The target was an AMP-binding enzyme from an unclassified Nostoc, possibly a single domain of it. The site spanned a loop rich in threonine and lysine, along with neighbouring helices and strands.

Target sequence: MEVEQCLYRHEAVLECAVIAIPHAKRGEVPKAFVTLKEGAQVTEQELIQFCRYQIAAFKCPTTIEFTTLPKTSTGKIQKYLLREKEWVGYEKRIYGG

Starting antibody Fv: VH: QVQLQQPGTELVNPGASLKMSCKTSGYTDTNDWVHWVKQTPGQGLEWIGAIDLTTGDTSYSQKFKGKATLTTDTSSSTAYMQLSSLTSEDSAVYYCARVLHQGLAYWGQGTSVTVSS VL: QIVLTQSPSSLAVSVGEKVTLSCKSSQSLYDEENERNSLAWYQQKSGRSPKLLLHWASRRESGVPDRFTGSGSGTDFTLTISSVKAEDLAVYYCQQADDDRLTFGGGTKLEIK

Predicted structure:
């Protein structure tokens, strides 16, 4: 929530959602999913740095994916769909194949 | 630029049906749903229902079931609302709108419907 | 259905005054997945379409002046205009989107003396 409020303040950001994703060393790290305003350009690193100037570094997203967000008809972000996508590999890689 | 185009005015007789359009254009990364809102003069806003432009799935306010029918033409990105059995109580402005974030951020200019006496 | 009750129904204030508009919901609007309240505020000037001011109870839309702030949670919400300007003459509506259906409050008409 704090991270999302930070990202939303950036002029290029139309909409964002932040979830925890798997990380080999830290267990879980924040990942942001960001939709940019039409015609806006900003890099992943610029947005991460924008957050680092405003909130504690460990709260900032480690990665940012530029994408559209899954939403209900009334505009609620369906974060569970983002989590399912990010965690599927861990469940399905229970054998070396 | 997101735009919703509606006809400006409609004059109709009591007992008739009216089908009005909402043509959407412009890029949006939100959702495919078009919402419909009624506003009578001097009254508040009433949500009528919504339709998914891609699937045709609908959701209706209980009050407007049987009065309003929502349809879509996906090839032209146009939503339609048909009002049946018109009475003077149906005289109102009817808006179409689309969601951004958690609110109706994009609105048509509204169709002013007058049901003649 | 979720009922929103706005108060007052109307008020008149002088330019520069602070106003607080109330919106009360018949049930909690807190969304557990998004950790926010599903409430929006709109401004509608005479003869125009509604304009979205705030979503998620307190998040301002792009271009909305800082003098507009939203607060509250659960069932009780407020819209505050810290220093009213003549251009703020409008009707203000709250709206919930917590279930699959939207509902609006009855509106508060703000007049400028």
């Amino acid at each position: 929530m704090e991270v999302e409020q930070c990202l939303y303040r950036h002029e290029a950001v139309l909409e964002c959602a932040v979830i925890a994703i798997p990380h080999a060393k830290r267990g879980e790290v924040p990942k942001a999913f960001v939709t940019l305003k039409e015609g806006a350009q900003v890099t992943e690193q610029e947005l991460i740095q924008f957050c680092r100037y405003q909130i504690a570094a460990f709260k900032c997203p480690t990665t940012i994916e530029f994408t559209t967000l899954p939403k209900t008809s009334t505009g609620k972000i369906q974060k569970y769909l983002l989590r399912e996508k990010e965690w599927v590999g861990y469940e399905k890689r229970i054998y070396g194949g | 630029q997101v735009q919703l185009q509606q006809p400006g005015t409609e004059l109709v007789n009591p007992g008739a049906s009216l089908k009005m359009s909402c043509k959407t254009s412009g890029y949006t990364d939100t959702n495919d749903w078009v919402h419909w809102v009624k506003q009578t003069p001097g009254q508040g806003l009433e949500w009528i229902g919504a339709i998914d432009l891609t699937t045709g799935d609908t959701s209706y306010s209980q009050k407007f079931k049987g009065k309003a029918t929502l349809t879509t033409d996906t090839s032209s990105s146009t939503a339609y609302m048909q009002l049946s059995s018109l009475t003077s109580e149906d005289s109102a402005v009817y808006y179409c709108a689309r969601v951004l974030h958690q609110g109706l951020a994009y609105w048509g200019q509204g169709t002013s419907v007058t049901v003649s006496s | 259905q979720i009922v929103l009750t706005q108060s007052p129904s109307s008020l008149a204030v002088s330019v520069g005054e602070k106003v607080t508009l109330s919106c009360k919901s018949s049930q909690s609007l807190y969304d557990e997945e998004n950790e926010r309240n599903s409430l929006a505020w709109y401004q509608q000037k005479s003869g125009r379409s509604p304009k979205l001011l705030l979503h998620w109870a307190s998040r301002r839309e792009s271009g909305v002046p800082d003098r507009f702030t939203g607060s509250g949670s659960g069932t009780d919400f407020t819209l505050t205009i810290s220093s009213v300007k003549a251009e703020d003459l409008a009707v203000y509506y709250c709206q919930q989107a917590d279930d699959d259906r939207l509902t609006f409050g009855g509106g508060t008409k703000l007049e400028i003396k």

All structures and outcomes here were predicted by computation, and none came from an assay. Numbering runs sequentially along each chain. Antibody residues are marked VH or VL, and unmarked residues belong to the target.

At the start, both antibody chains met the loop from Thr72 to Ile77. VH also reached Leu14 and Glu15, while VL reached the helical residues Glu4, Lys79 and Tyr80. Each design was compared with its parent, the best design up to that point.

## Design 1: VL 32 and 33

Replacing VL glutamate 32 with arginine and VL glutamate 33 with aspartate was predicted to boost binding. In CDR-L1, the shorter VL Asp33 kept the packing and hydrogen bonds to the backbone of Lys79 and Tyr80, and added a salt bridge to Arg83. VL 32 had no stable contact before or after. Either replacement could have contributed, and both were carried forward.

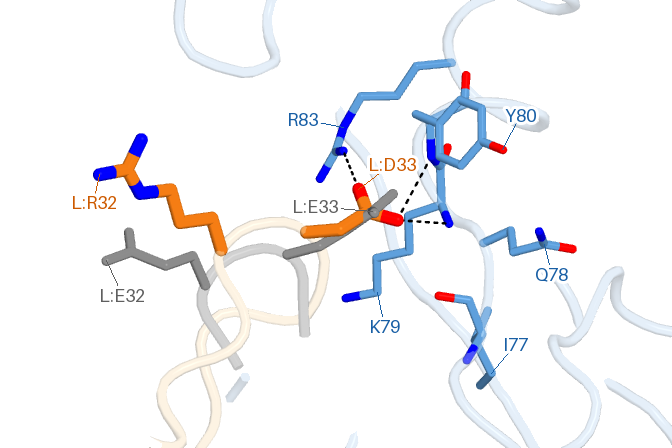
VL glutamate 32 to arginine and VL glutamate 33 to aspartate, with Lys79, Tyr80 and Arg83; old side chains are gray, new ones orange and target residues blue. Here and below, any dashes link polar atoms that lie close in one sampled model; the description keeps to bonds found in a majority of the models.

## Design 2: VL 102

VL leucine 102 to isoleucine left predicted affinity about the same. This CDR-L3 residue went from grazing Thr74 to packing against it, while VL Arg36 lost contact with Met1. Either hydrophobic shape seemed acceptable, and the parent stayed.

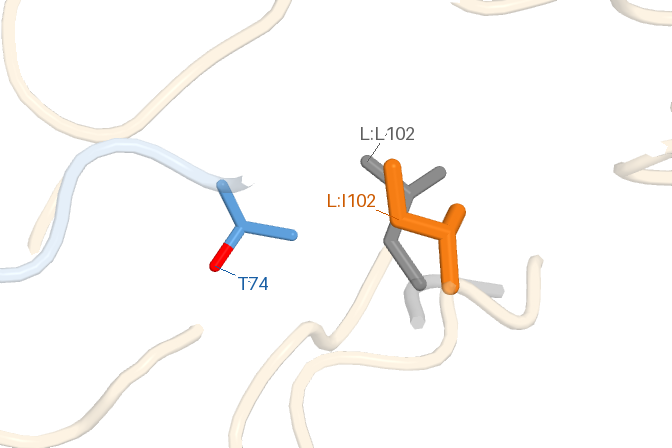
VL leucine 102 to isoleucine, beside Thr74.

## Design 3: VH 101 and VL 99

VH histidine 101 to tyrosine, with VL aspartate 99 to leucine, underperformed in silico. The CDR-H3 histidine had hydrogen-bonded with Tyr8, Leu14 and Glu15, whereas tyrosine only rested against Tyr8. In CDR-L3, leucine gave up a salt bridge to Lys76. Either loss of polar pairing could explain the result.

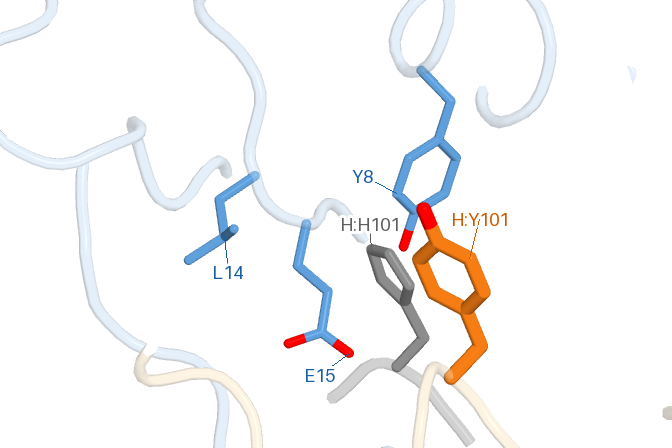
VH histidine 101 to tyrosine, with Tyr8, Leu14 and Glu15.

## Design 4: VH 30 and 100

Predicted affinity was far lower after VH threonine 30 to serine and VH leucine 100 to asparagine. VH 30, in CDR-H1, only skimmed the target in either form. VH Leu100 had packed against Leu14, and the polar asparagine lost that hydrophobic contact, making it the likelier cause.

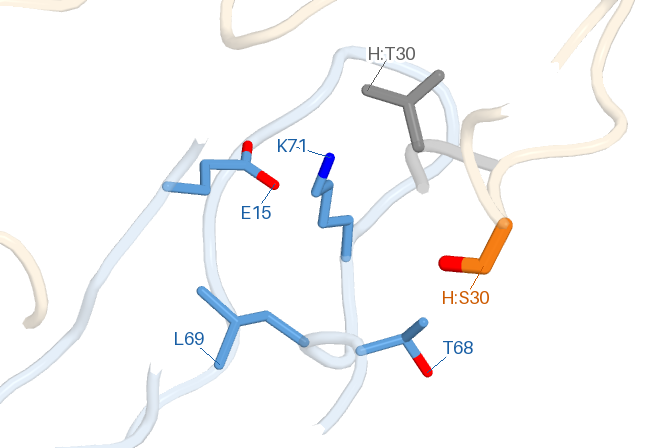
VH threonine 30 to serine, near Leu69 and Lys71.

## Design 5: VH 29 and VL 100

VH aspartate 29 to asparagine and VL aspartate 100 to tyrosine were together predicted to be harmless, but were not kept. Asparagine removed a negative charge near Glu15 and contacted Thr35 and the Leu36 backbone, though VH His101 lost its packing with Tyr8. VL 100 still only brushed Ser73 and Thr74.

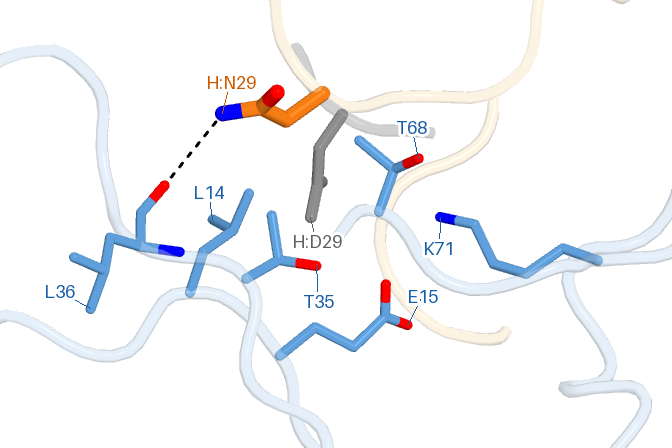
VH aspartate 29 to asparagine, with Glu15, Thr35 and Leu36.

## Design 6: VL 31

VL aspartate 31 to phenylalanine was predicted to diminish binding. The ring still lay against Lys76 but could not reproduce the aspartate's salt bridge, suggesting that charge mattered here beyond packing alone.

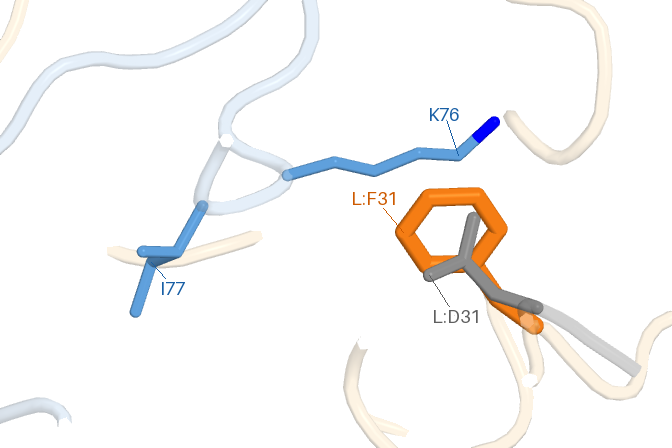
VL aspartate 31 to phenylalanine, beside Lys76 and Ile77.

## Design 7: VH 29 and VL 101

VH aspartate 29 to leucine, with VL arginine 101 to threonine, outperformed the parent in silico. Neither new side chain engaged the target much, but VH Tyr27 gained packing with Leu14 and a hydrogen bond to the Leu36 backbone. Relief of repulsion from Glu15 may have contributed, although design 5 removed the same charge without a net gain. Both replacements entered the parent.

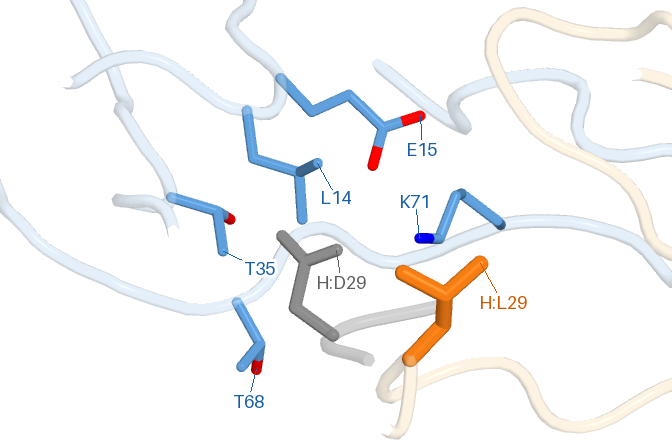
VH aspartate 29 to leucine, near Leu14, Glu15 and Thr35.

## Design 8: VH 99

VH valine 99 to arginine was expected to hurt binding severely. Valine had sat against Thr74. Arginine kept that contact but brought a positive charge near Lys71, and CDR-H1 lost hydrogen bonds to Leu36 and Thr72. Repulsion and bulk were both plausible causes.

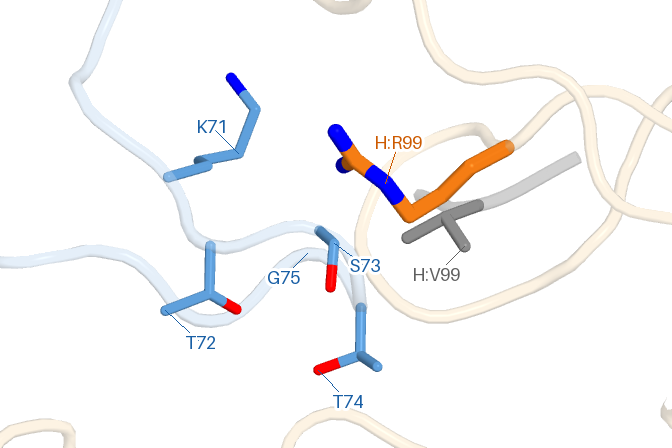
VH valine 99 to arginine, with Lys71, Thr74 and Gly75.

## Design 9: VH 27 and VL 99

Combining VH tyrosine 27 to histidine with VL aspartate 99 to tyrosine lowered predicted affinity. VH Tyr27 had contacted Leu14 and Leu36 through Glu38, while the smaller histidine scarcely reached Glu38. VL Tyr99 traded the Lys76 salt bridge for a hydrogen bond to Gln78. The two effects could not be separated.

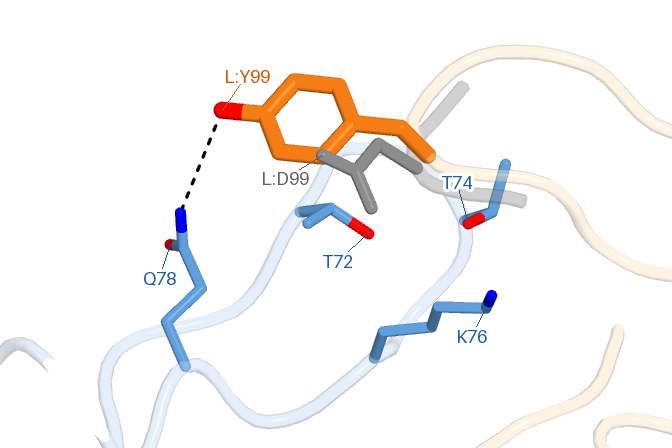
VL aspartate 99 to tyrosine, with Thr72, Lys76 and Gln78.

## Design 10: VH 27 and VL 34

VH tyrosine 27 to aspartate plus VL asparagine 34 to tryptophan underperformed badly in silico. VH 27 lost its hold on the target. Tryptophan added packing with Glu4, Ala17 and Ile77, but neighbouring VL Asp33 lost its hydrogen bonds to Lys79 and Tyr80, perhaps through crowding.

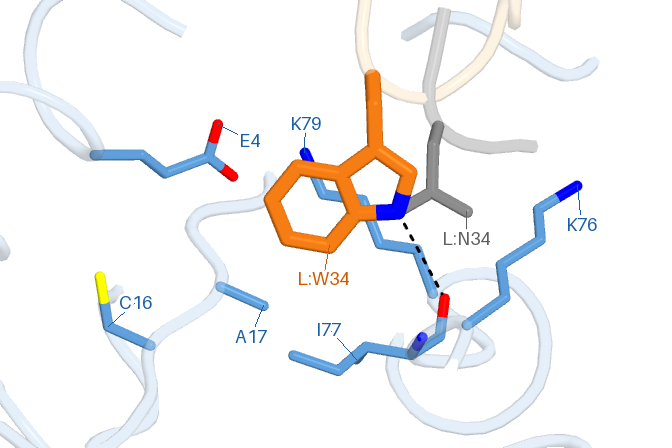
VL asparagine 34 to tryptophan, among Glu4, Ala17, Ile77 and Lys79.

## Design 11: VL 32

Reverting VL arginine 32 to glutamate was predicted to be harmful. Neither residue made a lasting contact, so direct interactions did not explain this, although distant VH Tyr27 lost contacts. The reversal suggested that arginine had contributed in design 1, possibly by offsetting its loop's negative charge.

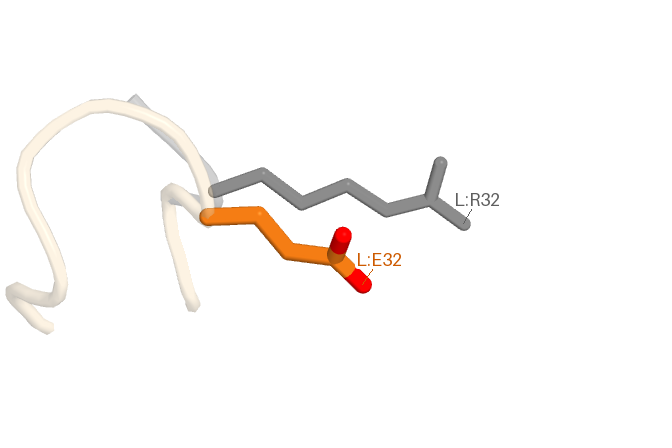
VL arginine 32 to glutamate, with the parent overlaid on the new pose and no target residue close enough to draw.

## Design 12: VL 31 and 98

Predicted affinity fell with VL aspartate 31 to serine and VL aspartate 98 to isoleucine. Serine lost the Lys76 salt bridge, and the backbone hydrogen bond of VL 98 moved from Thr74 to Lys76. The missing bridge echoed design 6, though isoleucine may have shared the blame.

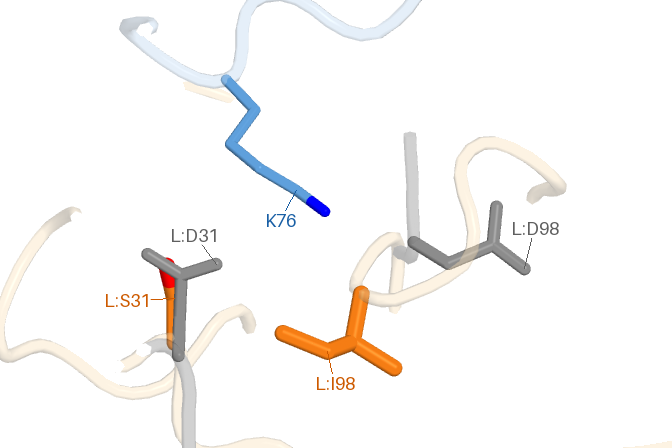
VL aspartate 31 to serine and VL aspartate 98 to isoleucine, around Lys76.

## Design 13: VH 99 and VL 32

VH valine 99 to proline, with VL arginine 32 to phenylalanine, was expected to hurt binding. Local contacts explained little, since proline still met Thr74 and VL 32 stayed clear of the target. Losing the arginine, as in design 11, or constraining the CDR-H3 backbone could have been responsible.

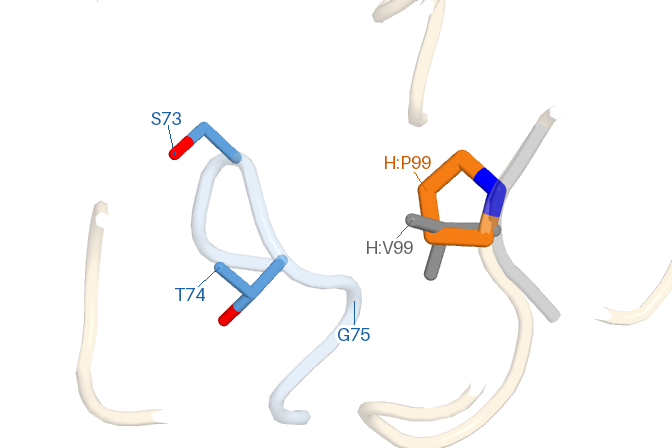
VH valine 99 to proline, beside Ser73, Thr74 and Gly75.

## Design 14: VL 33 and 36

VL aspartate 33 to serine and VL arginine 36 to leucine were together predicted to diminish binding sharply. Serine lost the Arg83 salt bridge and the hydrogen bonds to Lys79 and Tyr80. Leucine kept contact with Met1 but lost the Glu4 salt bridge. These helices appeared to favor complementary charges.

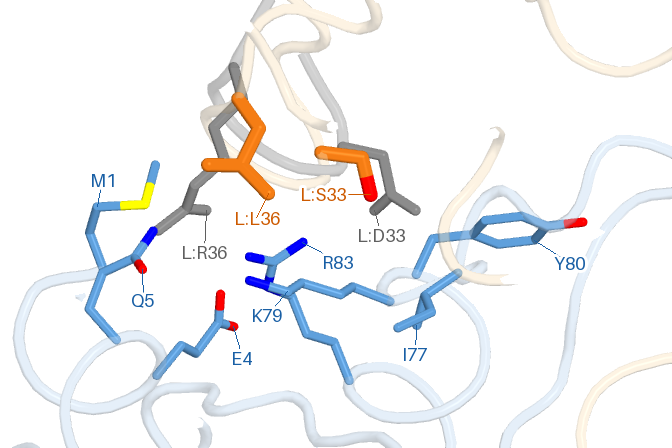
VL aspartate 33 to serine and VL arginine 36 to leucine, with Met1, Glu4, Lys79, Tyr80 and Arg83.

## Design 15: VH 100 and VL 102

With VH leucine 100 to glycine and VL leucine 102 to lysine, predicted affinity was much lower. Glycine abandoned Leu14, as asparagine had in design 4. Lysine still touched Thr74 but introduced a charge with no acidic partner on the target. Both could have been costly.

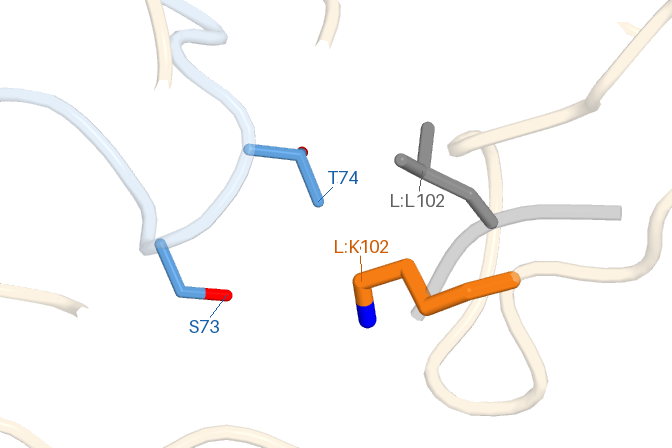
VL leucine 102 to lysine, near Ser73 and Thr74.

## Design 16: VH 29 and VL 100

VH leucine 29 to proline, with VL aspartate 100 to glutamate, roughly matched the parent in silico and was not kept. Proline picked up Leu14 as VH Tyr27 released it, perhaps an even trade. VL 100 remained at the fringe of the interface.

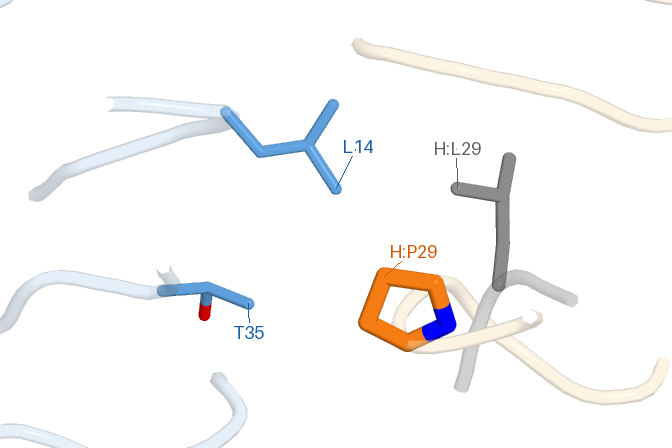
VH leucine 29 to proline, with Leu14 and Thr35.

## Design 17: VH 102

VH glutamine 102 to glutamate was predicted to be helpful. The similarly shaped acid kept this CDR-H3 position against Gly75 and Lys76 and added a salt bridge to the lysine, the likely source of the gain. Elsewhere, VH Thr30 gained a hydrogen bond to Lys71 and VL Ser38 one to Lys76, while VL Asp33 lost those to Lys79 and Tyr80. This design became the parent.

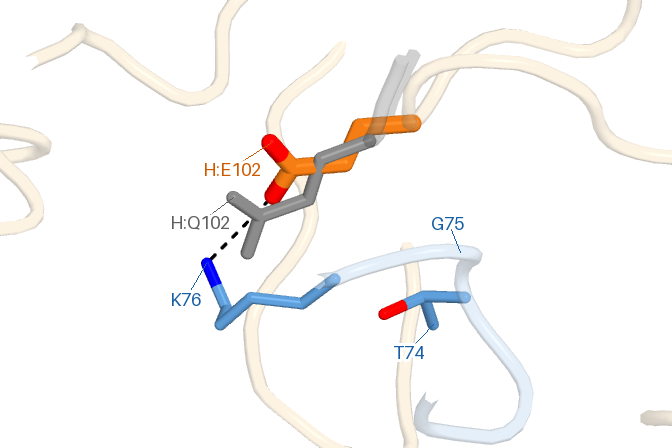
VH glutamine 102 to glutamate, with Thr74, Gly75 and Lys76.

## Design 18: VL 99

VL aspartate 99 to serine made little difference to predicted affinity, so the parent stayed. In this parent the aspartate no longer bridged to Lys76, and it hydrogen-bonded to Thr72 through its backbone. Serine preserved that bond and added one to Thr74, which may explain the tolerance.

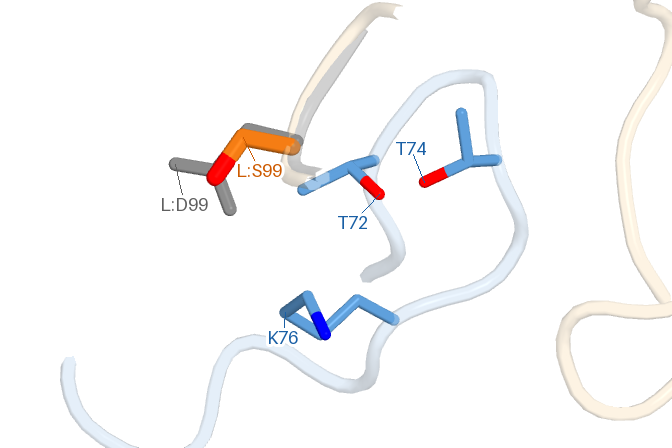
VL aspartate 99 to serine, with Thr72, Thr74 and Lys76.

## What the predictions favored

Design 17 was the best overall and far outperformed the starting antibody in silico. It carried VH Leu29, VH Glu102, VL Arg32, VL Asp33 and VL Thr101.

Final sequence: VH: QVQLQQPGTELVNPGASLKMSCKTSGYTLTNDWVHWVKQTPGQGLEWIGAIDLTTGDTSYSQKFKGKATLTTDTSSSTAYMQLSSLTSEDSAVYYCARVLHEGLAYWGQGTSVTVSS VL: QIVLTQSPSSLAVSVGEKVTLSCKSSQSLYDRDNERNSLAWYQQKSGRSPKLLLHWASRRESGVPDRFTGSGSGTDFTLTISSVKAEDLAVYYCQQADDDTLTFGGGTKLEIK

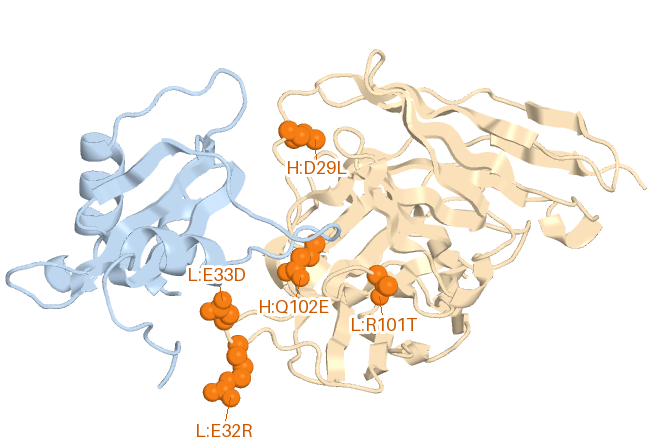
The final complex, with the target pale blue, the antibody pale orange and side chains that differ from the start as orange spheres.

The predictions favored matching the target's charges, with acids at VH 102 and VL 31 for Lys76, aspartate at VL 33 for Arg83, and arginine at VL 36 for Glu4. They also favored modest hydrophobic side chains, with VH Leu100 against Leu14, and VH Val99 and leucine or isoleucine at VL 102 against Thr74. VL Arg32 was preferred despite lacking a stable contact. VH Tyr27, VH His101 and VL Asn34 seemed worth keeping, although, like VH 100, VL 33 and VL 36, they were changed only in pairs.

VH 29 and VL 100 tolerated variety, and VL 99 accepted serine. The predictions argued against placing positive charge beside Thr74, stripping the charged partners from CDR-L1, giving up the packing with Leu14, or adding bulky rings at the expense of polar contacts.